Engineer: The target is a ubiquinone/menaquinone biosynthesis C-methylase, UbiE, from Bacillales, possibly just one domain of it.

Target sequence: MTCIDLSGEMVRHCKEKGLNASVMDFYQLEFPDYSFDAVYALNCLLHVPKQELGQVLAEIRRVLKPNGLFYMGVYGGRDSEGIWENDVCEPKRFFSFYTDSAIQEAVKPYFKLDSYRIVPLQQDELHFQSLILIP

Starting minibinder, 75 residues: SEEFLGSFGNPARILKARIIMIKEEIKSMKEAIEVLQEHAEEGKPRIQAIIRSMERMIKILEDILEDLEEELEEQ

Predicted starting complex, target first:
Amino acid sequence: MTCIDLSGEMVRHCKEKGLNASVMDFYQLEFPDYSFDAVYALNCLLHVPKQELGQVLAEIRRVLKPNGLFYMGVYGGRDSEGIWENDVCEPKRFFSFYTDSAIQEAVKPYFKLDSYRIVPLQQDELHFQSLILIP
Amino acid sequence: SEEFLGSFGNPARILKARIIMIKEEIKSMKEAIEVLQEHAEEGKPRIQAIIRSMERMIKILEDILEDLEEELEEQ
């Protein structure tokens, strides 16, 4: 299983521990078509501008085998996009937050939604959006 | 492209932020595993493969967290 994560901190720690991890441009994944049985992306695709998410999802679908599975997990629950003032990282990062209906509509052109789950957080503006997707 | 912060930041503040981010990632991965386990039926090897990969990653993150917390205590 190849780990794909846009978080620079995550990739750095994986490399230090000897995992095969790479910082990769999700817009142009350097793998052939149908390379993977499964892909997961956790807390990374929320950094993609909403206008560009479709391009990224198309690349993930491309590298996934026809009977493959894609897990996507992001924070969301409200409609927002931009530098997130509550980010602990410095400099603060760009985030795209989707309502529950919006994230489901965003993935439908590229995947069949097999499961959608909300995992509540202590703060009531955001929650964790957990998606199991099939090509 | 985020490596420049070390020259201007308080090392303890940078270390605390990294600890927070890793704790949040571990929590998110554990939540993701629960969702995947509830969705997994017997004979779904792709879901099980993702779960195993996440469990290995959590173990690595926990090791990194321990190292960072020890480093913070030495400040």

Where does it sit?

Analyst: Its two helices lie across target strands carrying Tyr40, Leu42, Leu69, Tyr71, Phe128 and Ile132, with polar Asn43, Asp114 and Arg117 nearby. All structures and outcomes here are computed predictions, untested by experiment.

Engineer: Each mutant builds on the running best, with mutations numbered along the binder. What about proline in place of Val35 and tyrosine in place of Leu61?

Analyst: That mutant is predicted to bind worse. Position 35, in the first helix, keeps target Arg117 but trades Ser130 for Val119, while Tyr61 meets target Met10 as leucine does. The binder moves, perhaps because proline disrupts helical hydrogen bonding.

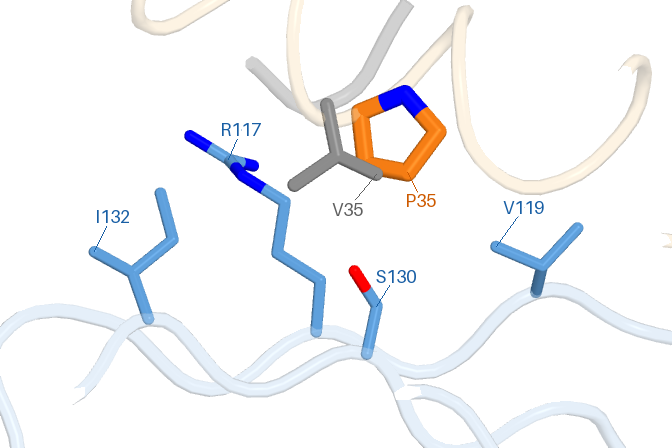
Proline in place of Val35 near target Arg117, Val119 and Ser130, with the old side chain gray, the new one orange and target residues blue. Only one of the repeated predictions is pictured each time, with dashes for its possible hydrogen bonds; the text counts only contacts that most of the models share.

Engineer: Arginine in place of His39, and tyrosine in place of Met54?

Analyst: Predicted binding is sharply reduced, and no reliable placement emerges. His39 ordinarily hydrogen-bonds to target Asp114, and Met54, in the second helix, rests against target Tyr40 and Tyr71. Either replacement might fit poorly, but there are no dependable new contacts to tell.

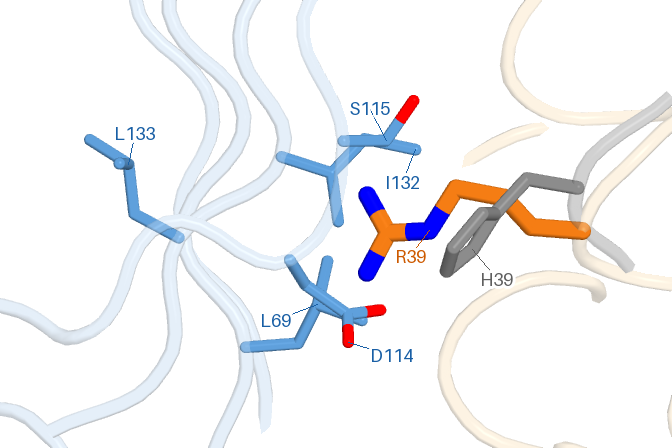
Arginine in place of His39, overlaid on the earlier pose near target Asp114, Ser115 and Ile132.

Engineer: Leucine in place of both Glu2 and Met57?

Analyst: Predicted binding is essentially unchanged. Position 2, in a loop and previously without a lasting contact, now meets target Ile4, Phe31 and Phe36 and forms backbone hydrogen bonds. Position 57 leaves target Cys14 and Leu19 for Met1. The binder resettles and loses contacts elsewhere, possibly cancelling any gain.

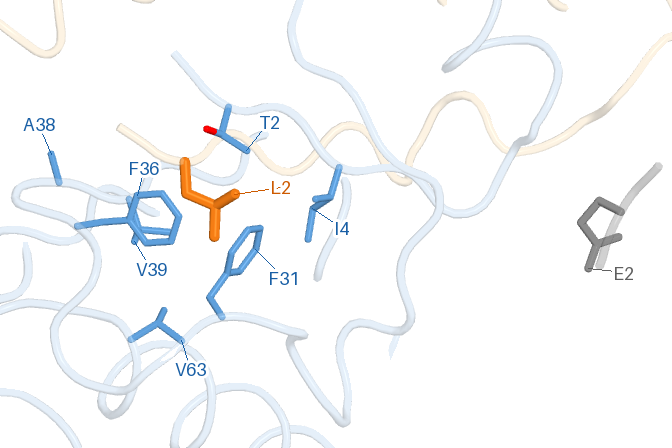
Leucine in place of Glu2 near target Ile4, Phe31 and Phe36, with the old binder overlaid on the new pose.

Engineer: Leucine in place of both Arg18 and Arg46?

Analyst: It ranks about level. The binder repositions, giving up the salt bridges from Arg18 to target Glu9 and from Arg46 to target Asp37, plus hydrogen bonds to target Asn67. Leu46 lies against target Asp37, Gly68 and Leu69 instead. Those charge pairs appear dispensable.

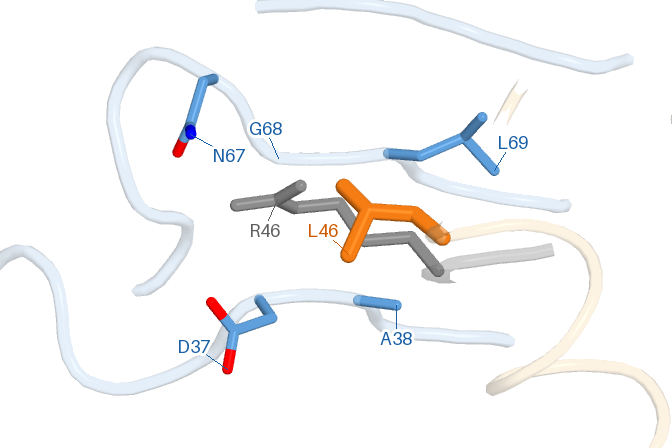
Leucine in place of Arg46, near target Asp37, Asn67, Gly68 and Leu69.

Engineer: Tyrosine in place of both Ala32 and Arg56?

Analyst: The modelled interaction gets much weaker, with no trustworthy binding arrangement. Ala32 sits directly against target Tyr71, whereas Arg56 only grazes target Leu19. I suspect a ring has no room at 32, though neither mutation is tested alone.

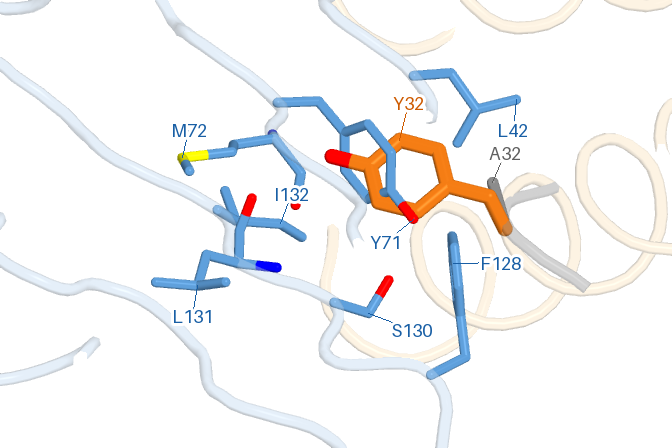
Tyrosine in place of Ala32, overlaid on the earlier pose near target Leu42, Tyr71 and Phe128.

Engineer: Aspartate in place of Arg18, and phenylalanine in place of Ile50?

Analyst: Predicted binding stays about the same. Asp18 loses the bridge to target Glu9. Phe50 keeps isoleucine's contacts with target Ala38 and Tyr40 and adds Val39 and Leu69. However, the binder shifts, and its Ile47 and Ser53 lose interactions. The larger hydrophobe seems tolerated, so the starting design remains the running best.

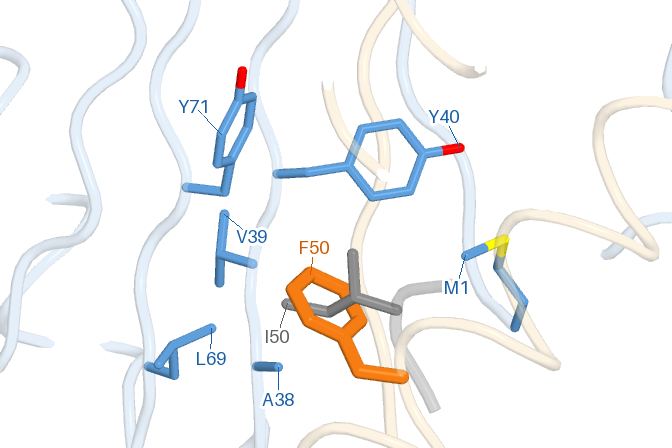
Phenylalanine in place of Ile50, near target Ala38, Val39, Tyr40 and Leu69.

Engineer: Phenylalanine in place of Val35, and tyrosine in place of His39?

Analyst: This mutant is predicted to bind far better and becomes the running best. Where valine reaches target Arg117 and Ser130, Phe35 also covers Tyr71, Ser115, Tyr116 and Ile132. Tyr39 preserves histidine's hydrogen bond to target Asp114 and its contacts with Ser115 and Ile132. Fuller coverage of these strands may explain the gain, but the credit belongs to the pair.

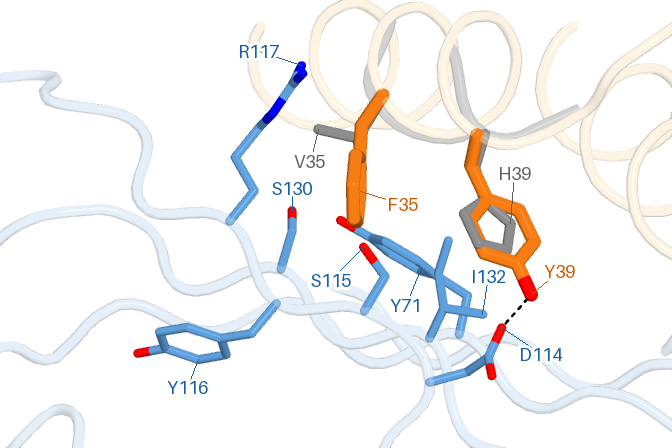
Phenylalanine in place of Val35 and tyrosine in place of His39, near target Tyr71, Asp114, Arg117 and Ile132.

Engineer: Tyrosine in place of Lys27, and leucine in place of Met54?

Analyst: It ranks lower. Position 27 only skims the target around Leu121 with either residue. Leu54 keeps target Tyr40 but loses Tyr71, suggesting that flexible methionine spans the two rings better. Binder Glu24 and Glu25 also lose hydrogen bonds.

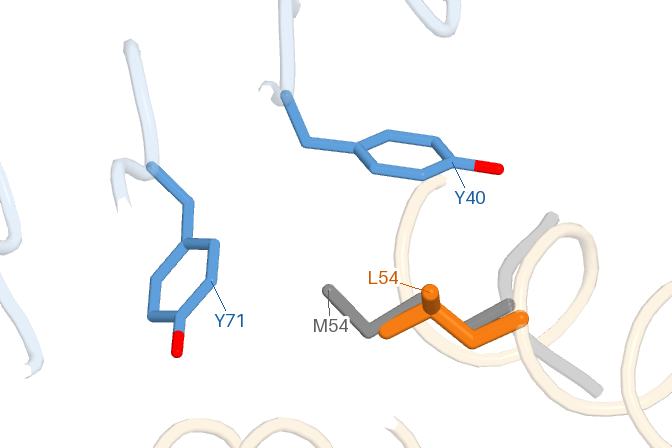
Leucine in place of Met54, beside target Tyr40 and Tyr71.

Engineer: Glutamate in place of Met21, and threonine in place of Ser28?

Analyst: There is no real change in predicted binding. Position 21 exchanges contact with target Val88 for a salt bridge to Arg93. Thr28 retains serine's hydrogen bond to target Asn43 and contact with Phe128, trading Leu42 for Tyr75. Either small hydroxyl residue seems to fit.

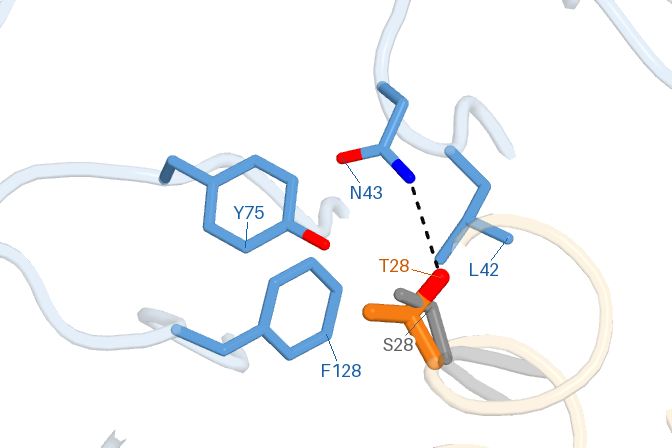
Threonine in place of Ser28, near target Leu42, Asn43, Tyr75 and Phe128.

Engineer: Glutamate in place of Ala17, and methionine in place of Ile60?

Analyst: Predicted binding is reduced. Position 17 leaves target Val88 for Cys89 and a hydrogen bond to the Glu90 backbone. Met60 reaches target Cys14 and Leu19, where isoleucine just brushes His13. These additions may not repay losses elsewhere, including binder Ser53 lying less closely against target Tyr40.

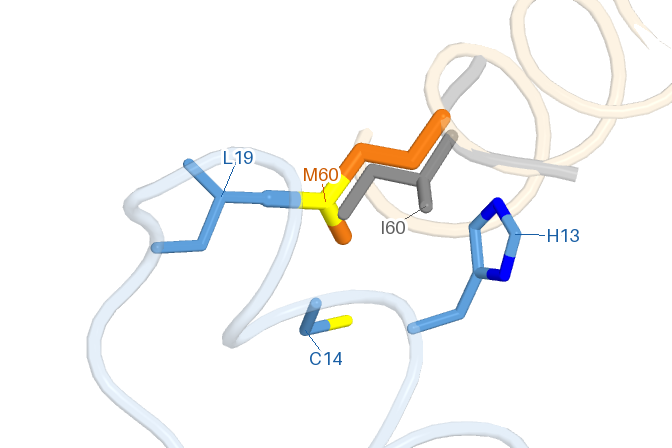
Methionine in place of Ile60, near target His13, Cys14 and Leu19.

Engineer: Phenylalanine in place of Ala17, and valine in place of Ile64?

Analyst: This one ranks far worse. Phe17 extends from target Val88 to Cys89 and Glu90, Val64 keeps target His13, and the binder is displaced. Both larger residues at 17 accompany a decline, so that target loop may prefer a small neighbor, although each comes with a second mutation.

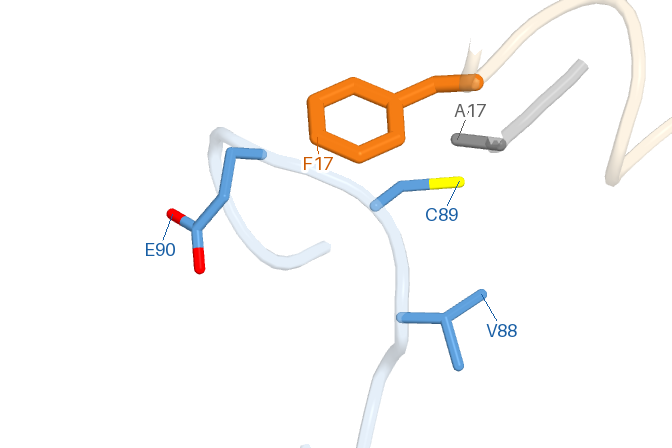
Phenylalanine in place of Ala17, beside target Val88, Cys89 and Glu90.

Engineer: Valine in place of both Ile20 and Ile60?

Analyst: The modelled interaction gets weaker. Val20 still touches target Val88, and position 60 moves from the fringe of target His13 to Lys17 and Leu19. Elsewhere, binder Phe35 loses target Tyr71 and binder Arg46 loses Asp37. The contacts offer no clear cause.

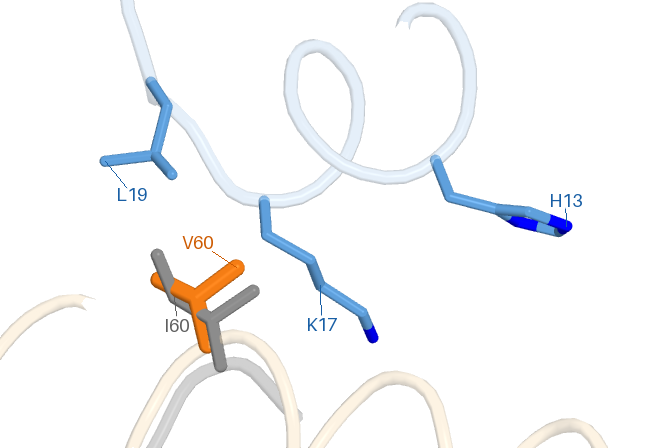
Valine in place of Ile60, near target His13, Lys17 and Leu19.

Engineer: Phenylalanine in place of Ile47, and threonine in place of Ile50?

Analyst: The mutant is predicted to bind worse. Phe47 keeps target Leu69, but Thr50 has only glancing contact with target Cys3 and Ala38, giving up isoleucine's hold on Tyr40. Binder Ser53 also loses its hydrogen bond to that tyrosine. Since phenylalanine is tolerated at 50, this patch probably needs a sizeable hydrophobe.

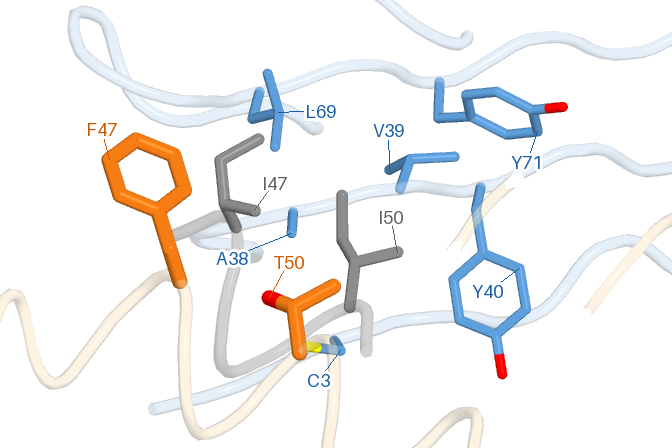
Threonine in place of Ile50 and phenylalanine in place of Ile47, near target Ala38, Tyr40 and Leu69.

Engineer: Glutamine in place of Phe35, and valine in place of Ala49?

Analyst: It ranks worse. Gln35 hydrogen-bonds to target Ser115 and Ser130 but loses the ring's contacts with Tyr71 and Tyr116. Val49 adds target Cys3 to the existing Met1 contact. Burying an amide means stripping away its water, so the new bonds may not make up for the lost nonpolar surface.

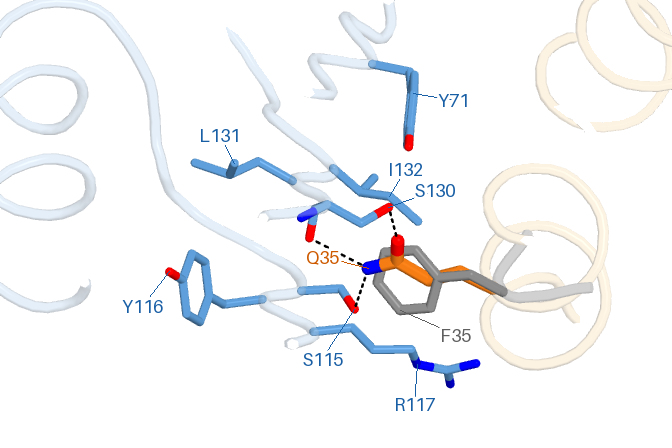
Glutamine in place of Phe35, near target Tyr71, Ser115, Tyr116 and Ser130.

Engineer: Glutamine in place of Glu25, and tryptophan in place of Glu31?

Analyst: Predicted binding is improved, and both mutations join the running best. Gln25 keeps the hydrogen bond to target Asn43, leaves Met10 and adds a bond to the Leu42 backbone; unlike glutamate, its amide can donate as well as accept. Trp31 expands a contact with target Val119 to include Tyr75, Leu121 and Phe128, a largely hydrophobic patch. Either mutation could be responsible.

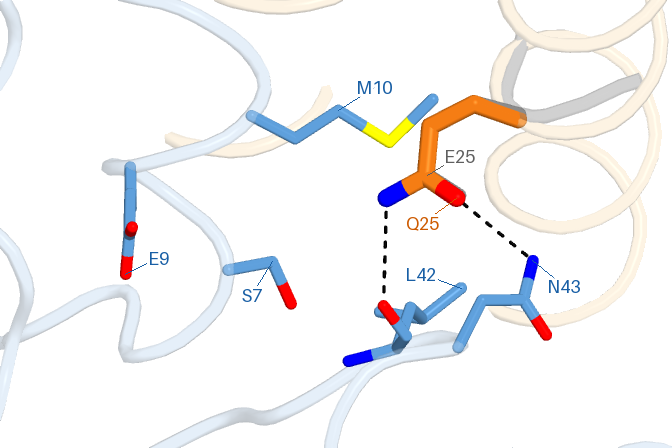
Glutamine in place of Glu25, near target Met10, Leu42 and Asn43.

Engineer: Tyrosine in place of Met21, and arginine in place of Gln25?

Analyst: The mutant ranks lower. Position 21 is marginal with either residue, near target Arg93. Arg25 lies against target Met10 and forfeits glutamine's hydrogen bonds to Leu42 and Asn43. That seems the likelier cause, even though binder Glu24 picks up a bond to Asn43.

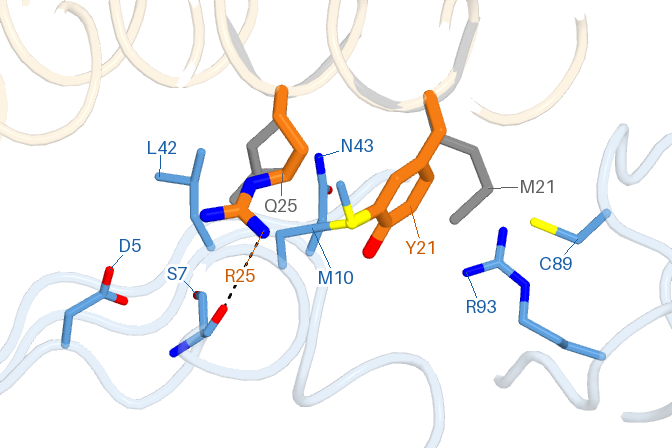
Arginine in place of Gln25 and tyrosine in place of Met21, near target Met10, Leu42, Asn43 and Arg93.

Engineer: Aspartate in place of Glu38, and alanine in place of Ser53?

Analyst: Predicted binding holds roughly steady. The shorter acid still forms the salt bridge with target Arg117. Ala53 cannot make serine's hydrogen bond to target Tyr40 and hardly reaches the ring, so that bond appears optional.

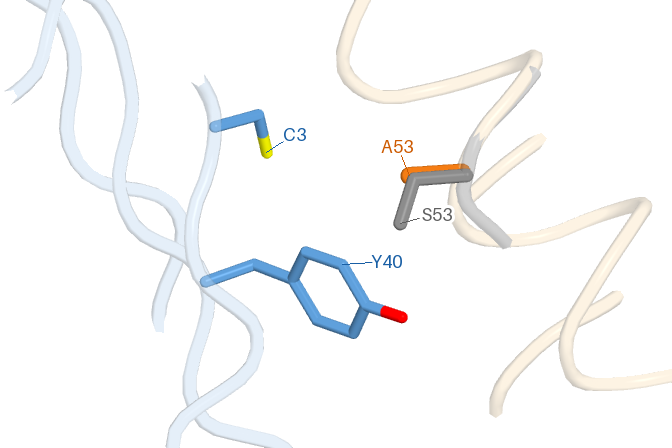
Alanine in place of Ser53, near target Cys3 and Tyr40.

Engineer: Leucine in place of Trp31, and isoleucine in place of Phe35?

Analyst: It ranks much the same, so the running best stands. Leu31 keeps target Val119 and Phe128 but loses Tyr75 and Leu121. Ile35 trades the ring's broad coverage around target Arg117 for Phe128, while binder Ser28 and Arg46 gain hydrogen bonds. Hydrophobic character may matter more here than aromatic rings.

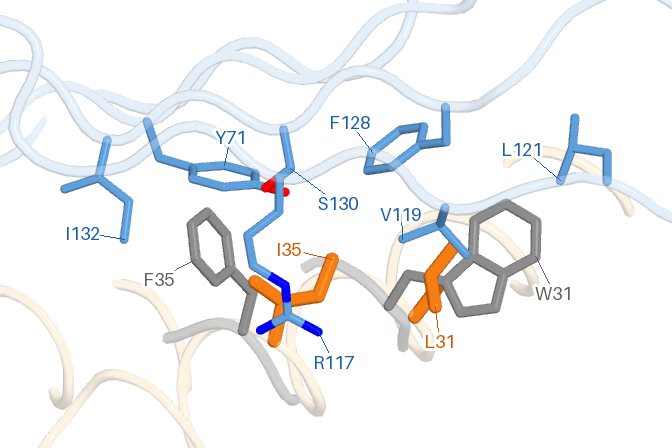
Isoleucine in place of Phe35 and leucine in place of Trp31, near target Arg117, Val119, Leu121 and Phe128.

Engineer: Which design is best overall?

Analyst: The one carrying Gln25, Trp31, Phe35 and Tyr39. It is predicted to bind far better than the start, with a confidently modelled interface.

Final sequence: SEEFLGSFGNPARILKARIIMIKEQIKSMKWAIEFLQEYAEEGKPRIQAIIRSMERMIKILEDILEDLEEELEEQ

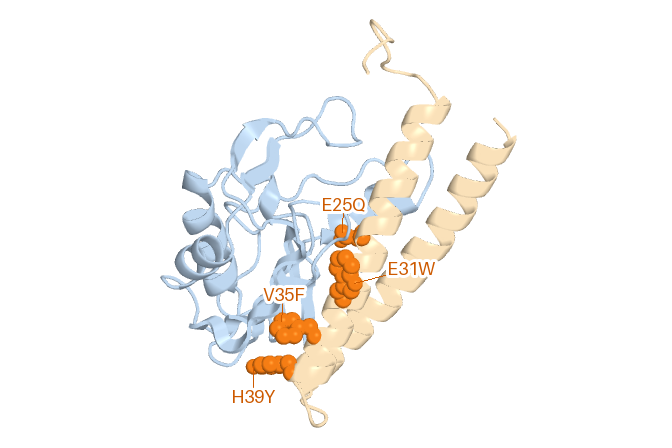
The whole final complex, with the target pale blue, the binder pale orange and side chains that differ from the start as orange spheres.

Engineer: What does this target want from a binder?

Analyst: With mutations always paired, single-position preferences are inferences. On the first helix, the predictions favor hydrophobes at 31 and 35, covering the target around Val119, Phe128 and Ile132, and tyrosine at 39, bonding to target Asp114. They favor glutamine at 25 and a small hydroxyl residue at 28 by target Asn43, and accept either acid at 38 opposite Arg117. On the second helix, they favor a sizeable hydrophobe at 50 and methionine at 54, over target Tyr40 and Tyr71.

They argue against bulk at 17 and 32, arginine at 25, proline or glutamine at 35, threonine at 50, and arginine at 39 combined with tyrosine at 54. Extra contacts at the margins bring no predicted gain in these mutants; the improvements come with better coverage of the target's strands by the first helix.